User: The target is the archaeal 60S ribosomal protein L22.

Target sequence: MSENDTKELTIEVKDLSIEKEQHVDDLLRFLEEQLPQIEISRSGNEIGVVMPQQMSIRAIKLRIKKFLHRKNLTDKFRPISYKTANNQGYMIKEKRTLELTYY

Starting minibinder: SLLREELRALRRIRVRREYVRQLEARLRNSPNLSGESRRKIRRIIRRQKEKIAEDERLVRRLRRLMRLHGGGESNQ

Folding the sequences together gives this model.
């Protein structure tokens, strides 16, 4: 199945970039600092991560949470897990717009 | 601070060297790896070694700067 020595995940960052484009660049550099083994790149509103097979994808989630805390953004954003047939990763979603309804 | 930056670079070097060691062991210990898999592992090792060299140069620069600013020199 996965005889590869690496695995991939995606971090979707559209909401974060709308708040402030610099936050996305800061997140990329933070992840590179925290997890030197990963290879990380940005394409539009997605950050692609190639990581060692034995590294848990949860390590990425924990670093996203740490980043948001350091930037004082936990009021506004949280990481949400997702998995599809072809992709897995996290979305950094704005909290305020999720469930504001008048019903 | 210059000292904090040096410590961060040294940590990155340590972490990357361990990863390179694991990958080199993978190449030695897995005779049934495809040629494609071996090439992918070697590319990862090469990129990791390049980043190690980059950080080693950074450490040398930071040490020079710290000598100039506070070696005996013991200022910031």

Model: All structures and effects on binding here are computed, not measured, and may be mistaken.

User: What happens with the binder mutations Arg8 to Phe, Gln22 to Leu and Ile41 to Val? In helix 1, Arg8 rests against target Glu33 and Gln22 has no steady contact. In helix 2, Ile41 touches target Asp5.

Model: This mutant ranks far worse than the starting design, which remains the parent. Val41 still meets target Asp5 and Leu22 stays uninvolved, but Phe8 only grazes target Glu33. Losing a positive charge beside that acid may contribute.

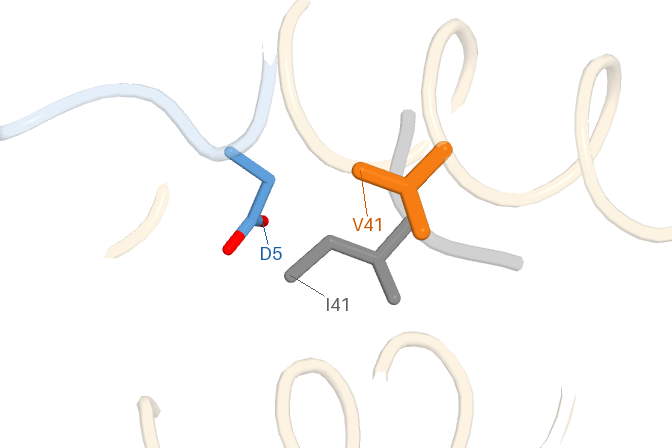
Ile41 to Val near target Asp5, with the old side chain gray, the new one orange and target residues blue. Dashes in these pictures mark polar contacts in a single prediction; the text follows the consensus of the predictions, so the two can differ.

User: How about Ser37 to Tyr in helix 2? The serine makes no lasting target contact.

Model: It ranks better and becomes the parent. Tyr37 lies against target Glu3 and Asp5, hydrogen bonding to Asp5's backbone and side chain. Binder Arg26 and Ser34 gain hydrogen bonds to the same loop. Tyrosine probably suits it by offering both a broad ring and a hydroxyl.

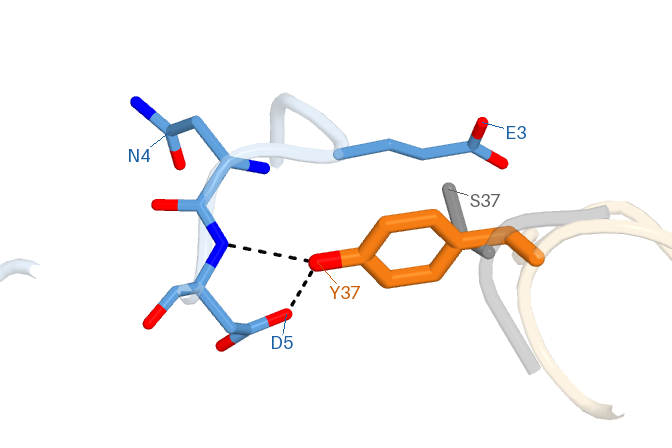
Ser37 to Tyr, with target Glu3, Asn4 and Asp5.

User: What about Arg12 to Lys with Tyr37 to Lys? Arg12, in helix 1, touches target Pro36 and forms a salt bridge with target Glu33, while Tyr37 holds target Glu3 and Asp5.

Model: The pair ranks worse. Lys12 preserves the arginine's contacts, but Lys37 manages only a hydrogen bond to target Glu3's backbone, and the bonds recently gained by binder Arg26 and Ser34 disappear. Positive charge seems a poor substitute for the ring, even beside acids.

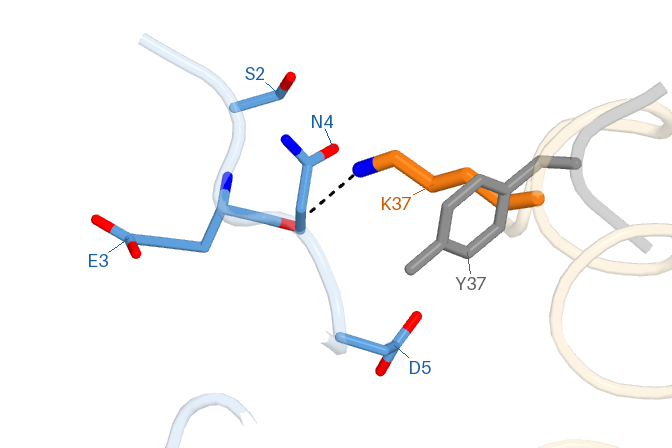
Tyr37 to Lys, with target Ser2 through Asp5.

User: And Arg16 to Glu in helix 1? The arginine leans on target Pro36 and hydrogen bonds to its backbone.

Model: That ranks far worse, with no reliable placement on the target. Glutamate cannot donate that bond, and the target's acidic surface may repel it.

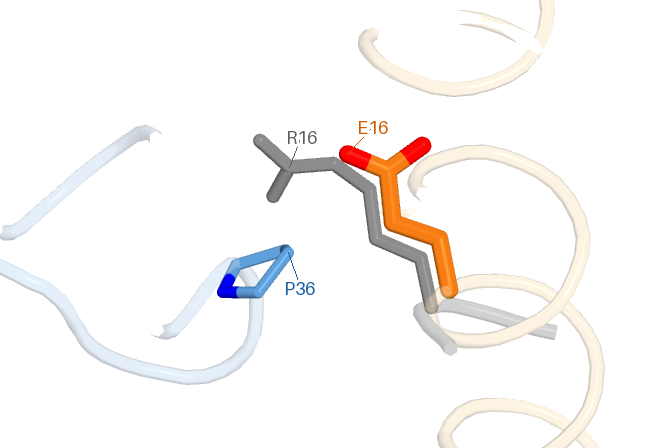
Arg16 to Glu, overlaid on the parent's pose near target Pro36.

User: Suppose we combine Leu33 to Trp, Ser34 to Trp and Lys40 to Arg. In the binder's loop, Leu33 touches target Glu3 and Ser34 hydrogen bonds to it. Lys40, in helix 2, brushes target Thr6.

Model: The mutant ranks far worse, and its binding mode is uncertain. Two bulky rings may crowd the loop, though no mutation is isolated.

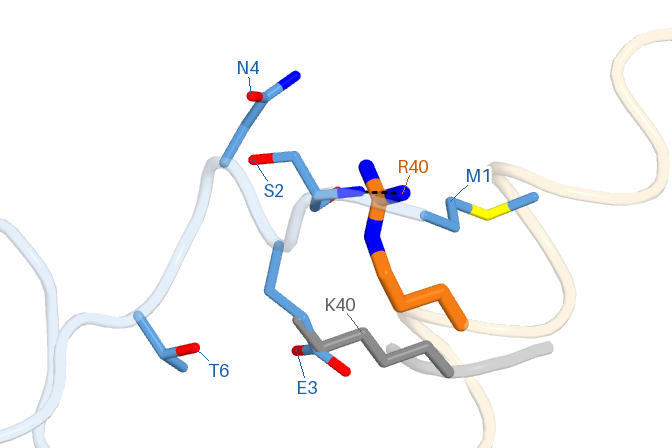
Lys40 to Arg, with target Met1 through Asn4 and Thr6.

User: How do Arg11 to Tyr and Ser34 to Met fare? From helix 1, Arg11 hydrogen bonds to the backbone of target Glu33 and Gln34, while Ser34 bonds to target Glu3.

Model: They rank far worse. Neither replacement keeps a steady contact, and binder Arg12 stops nestling against target Glu33, although binder Lys40 gains a salt bridge to target Glu8. Losing hydrogen bonds at two separate sites is a plausible cause.

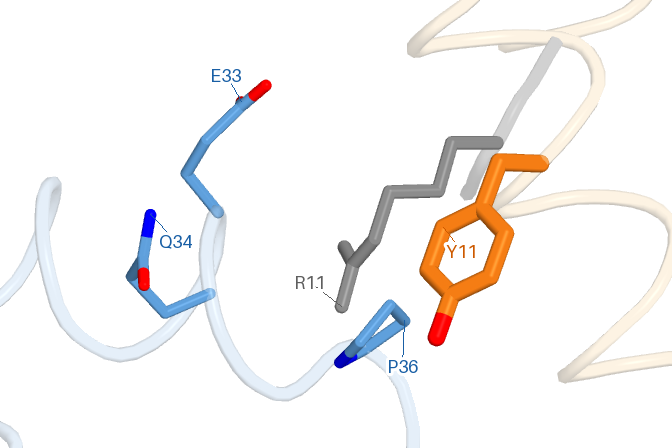
Arg11 to Tyr, with target Glu33, Gln34 and Pro36.

User: What of Arg26 to Lys, Tyr37 to Phe and Gln48 to Asn? Arg26, in helix 1, bonds to target Ser2's backbone and pairs with target Asp5, which Tyr37 also binds. Gln48, in helix 2, bonds to target Gln37's backbone.

Model: Conservative as they look, together they rank far worse and yield no dependable pose. Each trims a hydrogen-bonding side chain, so the losses may add up.

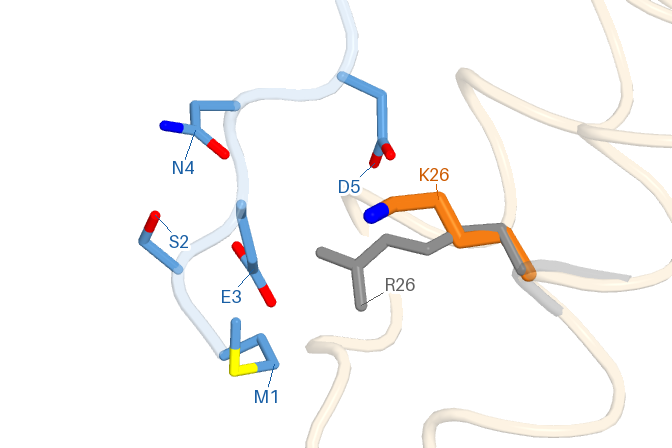
Arg26 to Lys, overlaid on the parent's pose near target Met1 through Asp5.

User: And Arg8 to His with Arg47 to Ile? Arg8 now only skims target Glu33, while Arg47, in helix 2, forms a salt bridge with target Glu39.

Model: This combination ranks far worse, leaving the docking unresolved. Removing two positive charges likely reduces attraction to the acidic target.

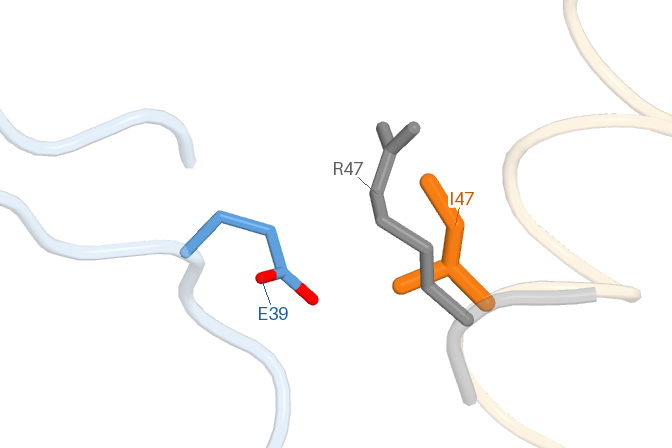
Arg47 to Ile, with target Glu39.

User: Consider Arg11 to Phe, Asn32 to Leu and Gln48 to Gly. Arg11 bonds to the backbone at target Glu33 and Gln34, and Gln48 to that at target Gln37. Asn32, in the loop, grazes target Glu3.

Model: The result ranks far worse, without a trustworthy pose. Neither Phe nor Gly offers a side-chain hydrogen bond, and glycine may also loosen helix 2.

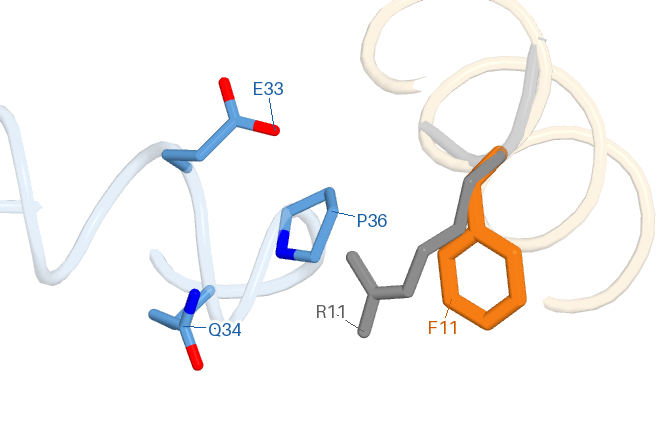
Arg11 to Phe, overlaid on the parent's pose near target Glu33, Gln34 and Pro36.

User: What if Arg16 to Tyr accompanies Leu33 to Phe? The old residues touch target Pro36 and Glu3, respectively.

Model: That mutant ranks far worse, and no clear arrangement emerges. Either ring might be too bulky, but there are no reliable contacts to settle it.

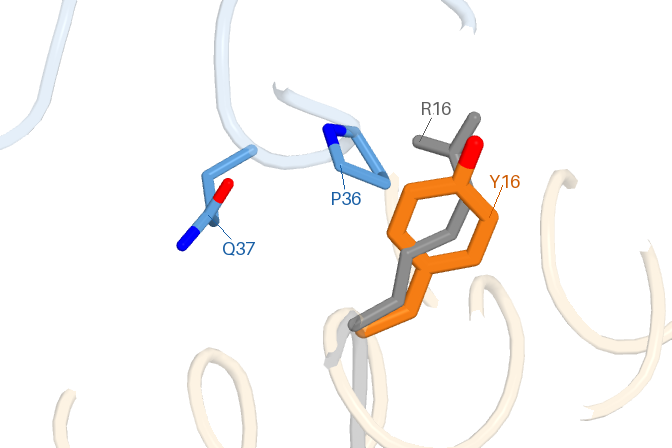
Arg16 to Tyr, overlaid on the parent's pose near target Pro36 and Gln37.

User: How about Arg26 to Ser, Leu33 to Met and Tyr37 to Gln? Between them, the old residues hold target Ser2, Glu3 and Asp5.

Model: They rank worse. Ser26 hydrogen bonds to target Asp5 but cannot form a salt bridge, Met33 and Gln37 only brush that loop, and binder Ser34 releases target Glu3. The network around the loop appears to unravel.

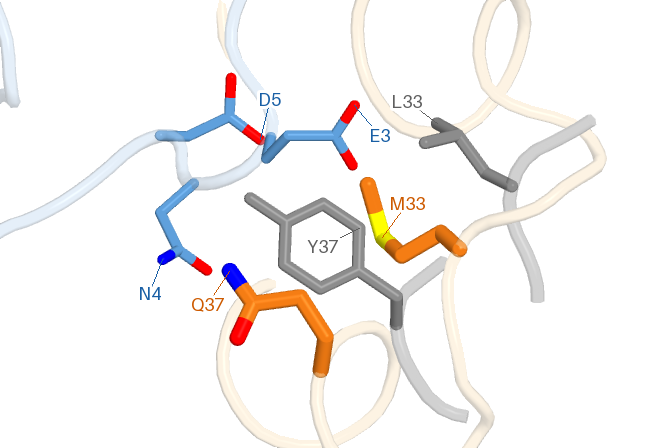
Tyr37 to Gln and Leu33 to Met, with target Glu3, Asn4 and Asp5.

User: What does Arg47 to His do alone? The arginine lies against target Glu39 and pairs with its charge.

Model: It ranks far worse. His47 still touches target Glu39, but the salt bridge is gone, probably because histidine is shorter and mostly neutral.

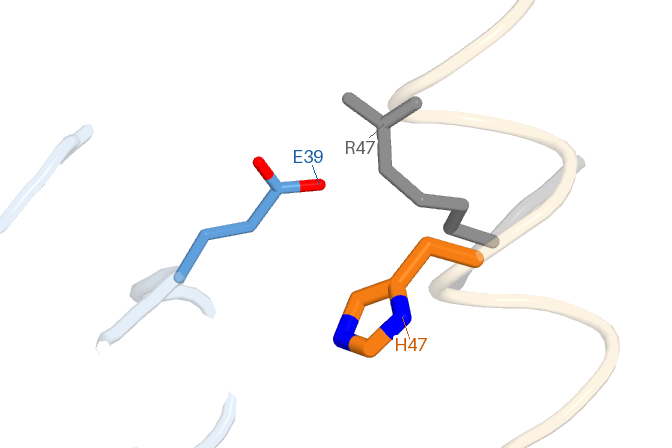
Arg47 to His, with target Glu39.

User: And Val15 to Ile with Tyr19 to Trp, both in helix 1? Val15 touches target Pro36 and Gln37, and Tyr19 touches target Gln37 and Pro52.

Model: This mutant ranks better and is the new parent. Both positions keep their partners, and Trp19 adds target Ile38, Glu39 and Met51. Binder Lys40 and Lys51 gain salt bridges to target Glu8 and Glu32, respectively, while binder Arg47 loses its own and Gln48 shifts its bond to target Ile38's backbone. The larger ring's coverage likely helps, though Ile15 may contribute.

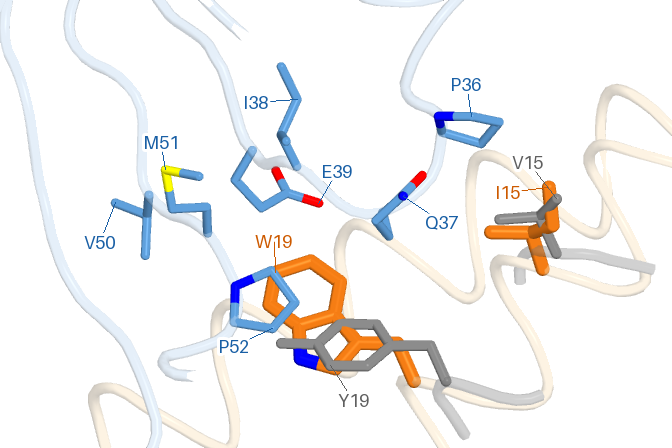
Tyr19 to Trp and Val15 to Ile, with target Pro36 through Glu39 and Val50 through Pro52.

User: What about Arg12 to Ile, Leu33 to Asn and Gln48 to Arg? Arg12 pairs with target Glu33, and Leu33 touches target Glu3. Gln48 now bonds to target Glu39 and the backbone of target Pro36 and Ile38.

Model: These rank far worse, with no convincing pose. Ile12 cannot keep the salt bridge, and Arg48 may be too long for glutamine's bonding pattern.

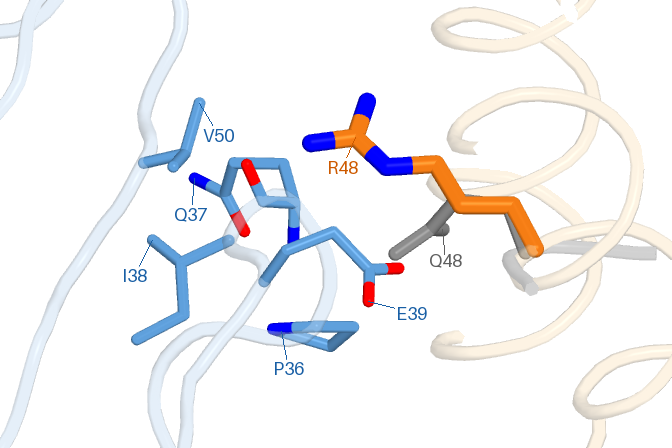
Gln48 to Arg, overlaid on the parent's pose near target Pro36 through Glu39 and Val50.

User: Suppose Trp19 to Tyr comes with Ile44 to Val. Trp19 spans target Gln37 through Glu39, Met51 and Pro52. Ile44, in helix 2, touches target Glu39.

Model: The pair ranks far worse. Tyr19 reaches only target Gln37 and Pro52, and Val44 just skims target Thr6 and Glu39. Binder Lys40 loses its salt bridge, though Arg8 and Arg11 regain contacts with target Glu33. Two smaller side chains may leave the interface underfilled.

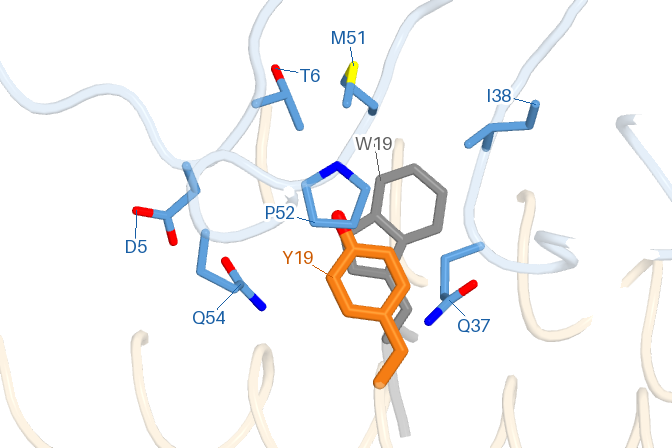
Trp19 to Tyr, with target Asp5, Thr6, Gln37, Ile38, Met51, Pro52 and Gln54.

User: And Trp19 to Tyr with Tyr37 to Ala? Trp19 covers the patch around target Gln37 and Pro52, and Tyr37 grips target Glu3 and Asp5.

Model: Here the mutant ranks worse. Tyr19 again covers less, and Ala37 hardly reaches target Glu3. Binder Ile41 picks up target Asp5, apparently without making up for the lost aromatic surface.

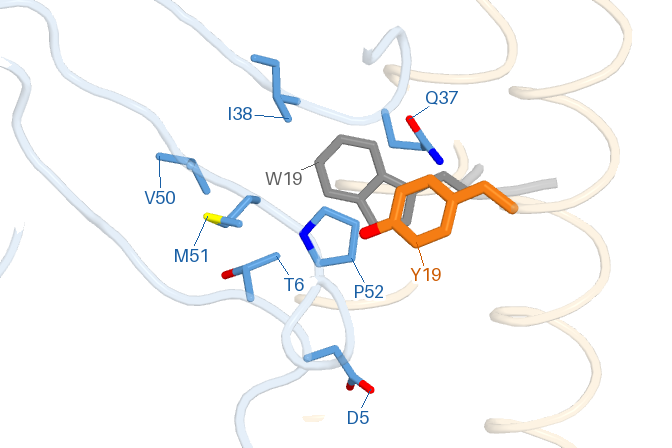
Trp19 to Tyr, with target Asp5, Thr6, Gln37, Ile38 and Val50 through Pro52.

User: How do Arg12 to Tyr and Leu33 to Asn fare? Arg12 touches target Pro36 and pairs with target Glu33, while Leu33 rests on target Glu3.

Model: Together they rank far worse. Tyr12 keeps target Pro36 but trades the salt bridge for a bond to target Glu33's backbone, and Asn33 scarcely meets target Glu3. Binder Trp19 and Tyr37 also lose some packing. Both the lost charge and the looser loop contact could matter.

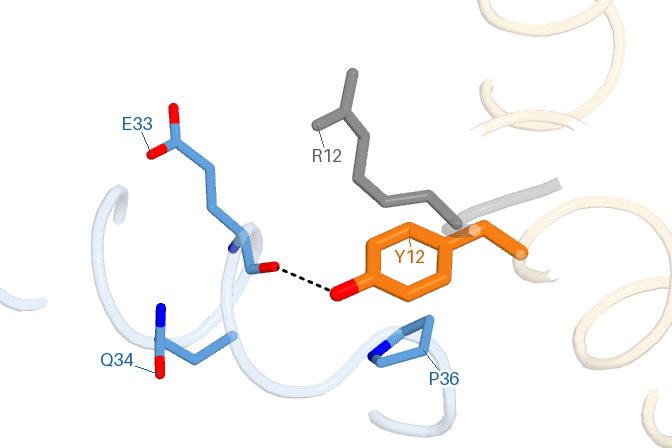
Arg12 to Tyr, with target Glu33, Gln34 and Pro36.

User: What about Arg16 to Val, Gln22 to Tyr and Ile44 to Leu? Arg16 touches target Pro36 and bonds to its backbone, Gln22 now bonds to target Gln54, and Ile44 touches target Glu39.

Model: This mutant ranks better and replaces the parent. Val16 stays against target Pro36 without the hydrogen bond, Tyr22 stacks against and bonds to target Asp5, and Leu44 makes only glancing contacts. Binder Trp19 gives up target Ile38, Glu39 and Met51 but gains Thr6. Tyr22's added hold may explain the improvement, though no mutant separates the three.

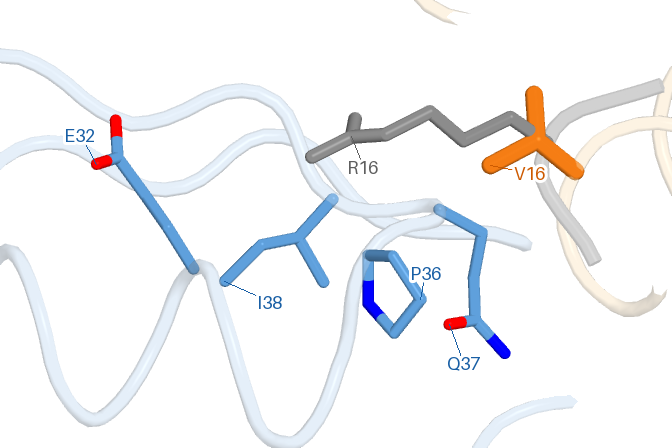
Arg16 to Val, with target Glu32, Pro36, Gln37 and Ile38.

User: Which design is best overall?

Model: That last mutant, which ranks far better than the start and has a confidently predicted interface. It carries Ile15, Val16, Trp19, Tyr22, Tyr37 and Leu44.

Final sequence: SLLREELRALRRIRIVREWVRYLEARLRNSPNLSGEYRRKIRRLIRRQKEKIAEDERLVRRLRRLMRLHGGGESNQ

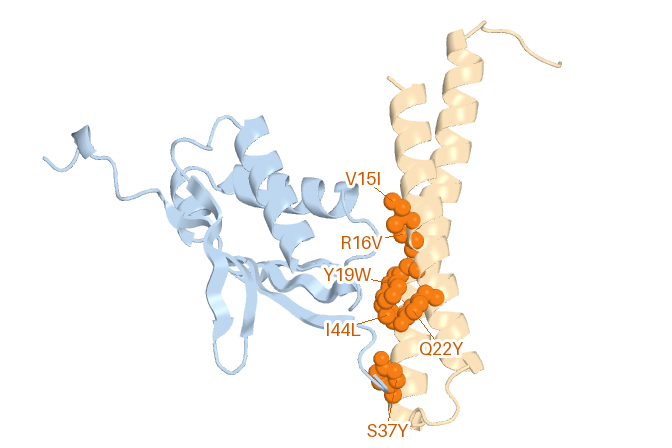
The final complex, target pale blue and binder pale orange, with side chains that differ from the start as orange spheres.

User: What does this target want from a binder?

Model: At the target's acidic N-terminal loop, the predictions favor side chains that both pack and hydrogen bond: binder Tyr37, the only mutation to help on its own, with Tyr22 and Arg26, supported by Leu33 and Ser34. Around target Pro36, Gln37 and Pro52, they favor nonpolar cover from binder Ile15, Val16 and Trp19.

They also favor binder Arg11 against the backbone of target Glu33 and Gln34, a positive charge at binder position 12 for target Glu33, and binder Arg47 and Gln48 for target Glu39.

They disfavor glutamate at binder position 16 and histidine at 47. Bulky rings in the binder's loop, replacing Tyr37 and losing Arg11 also look unfavorable, though that evidence comes from combined mutations.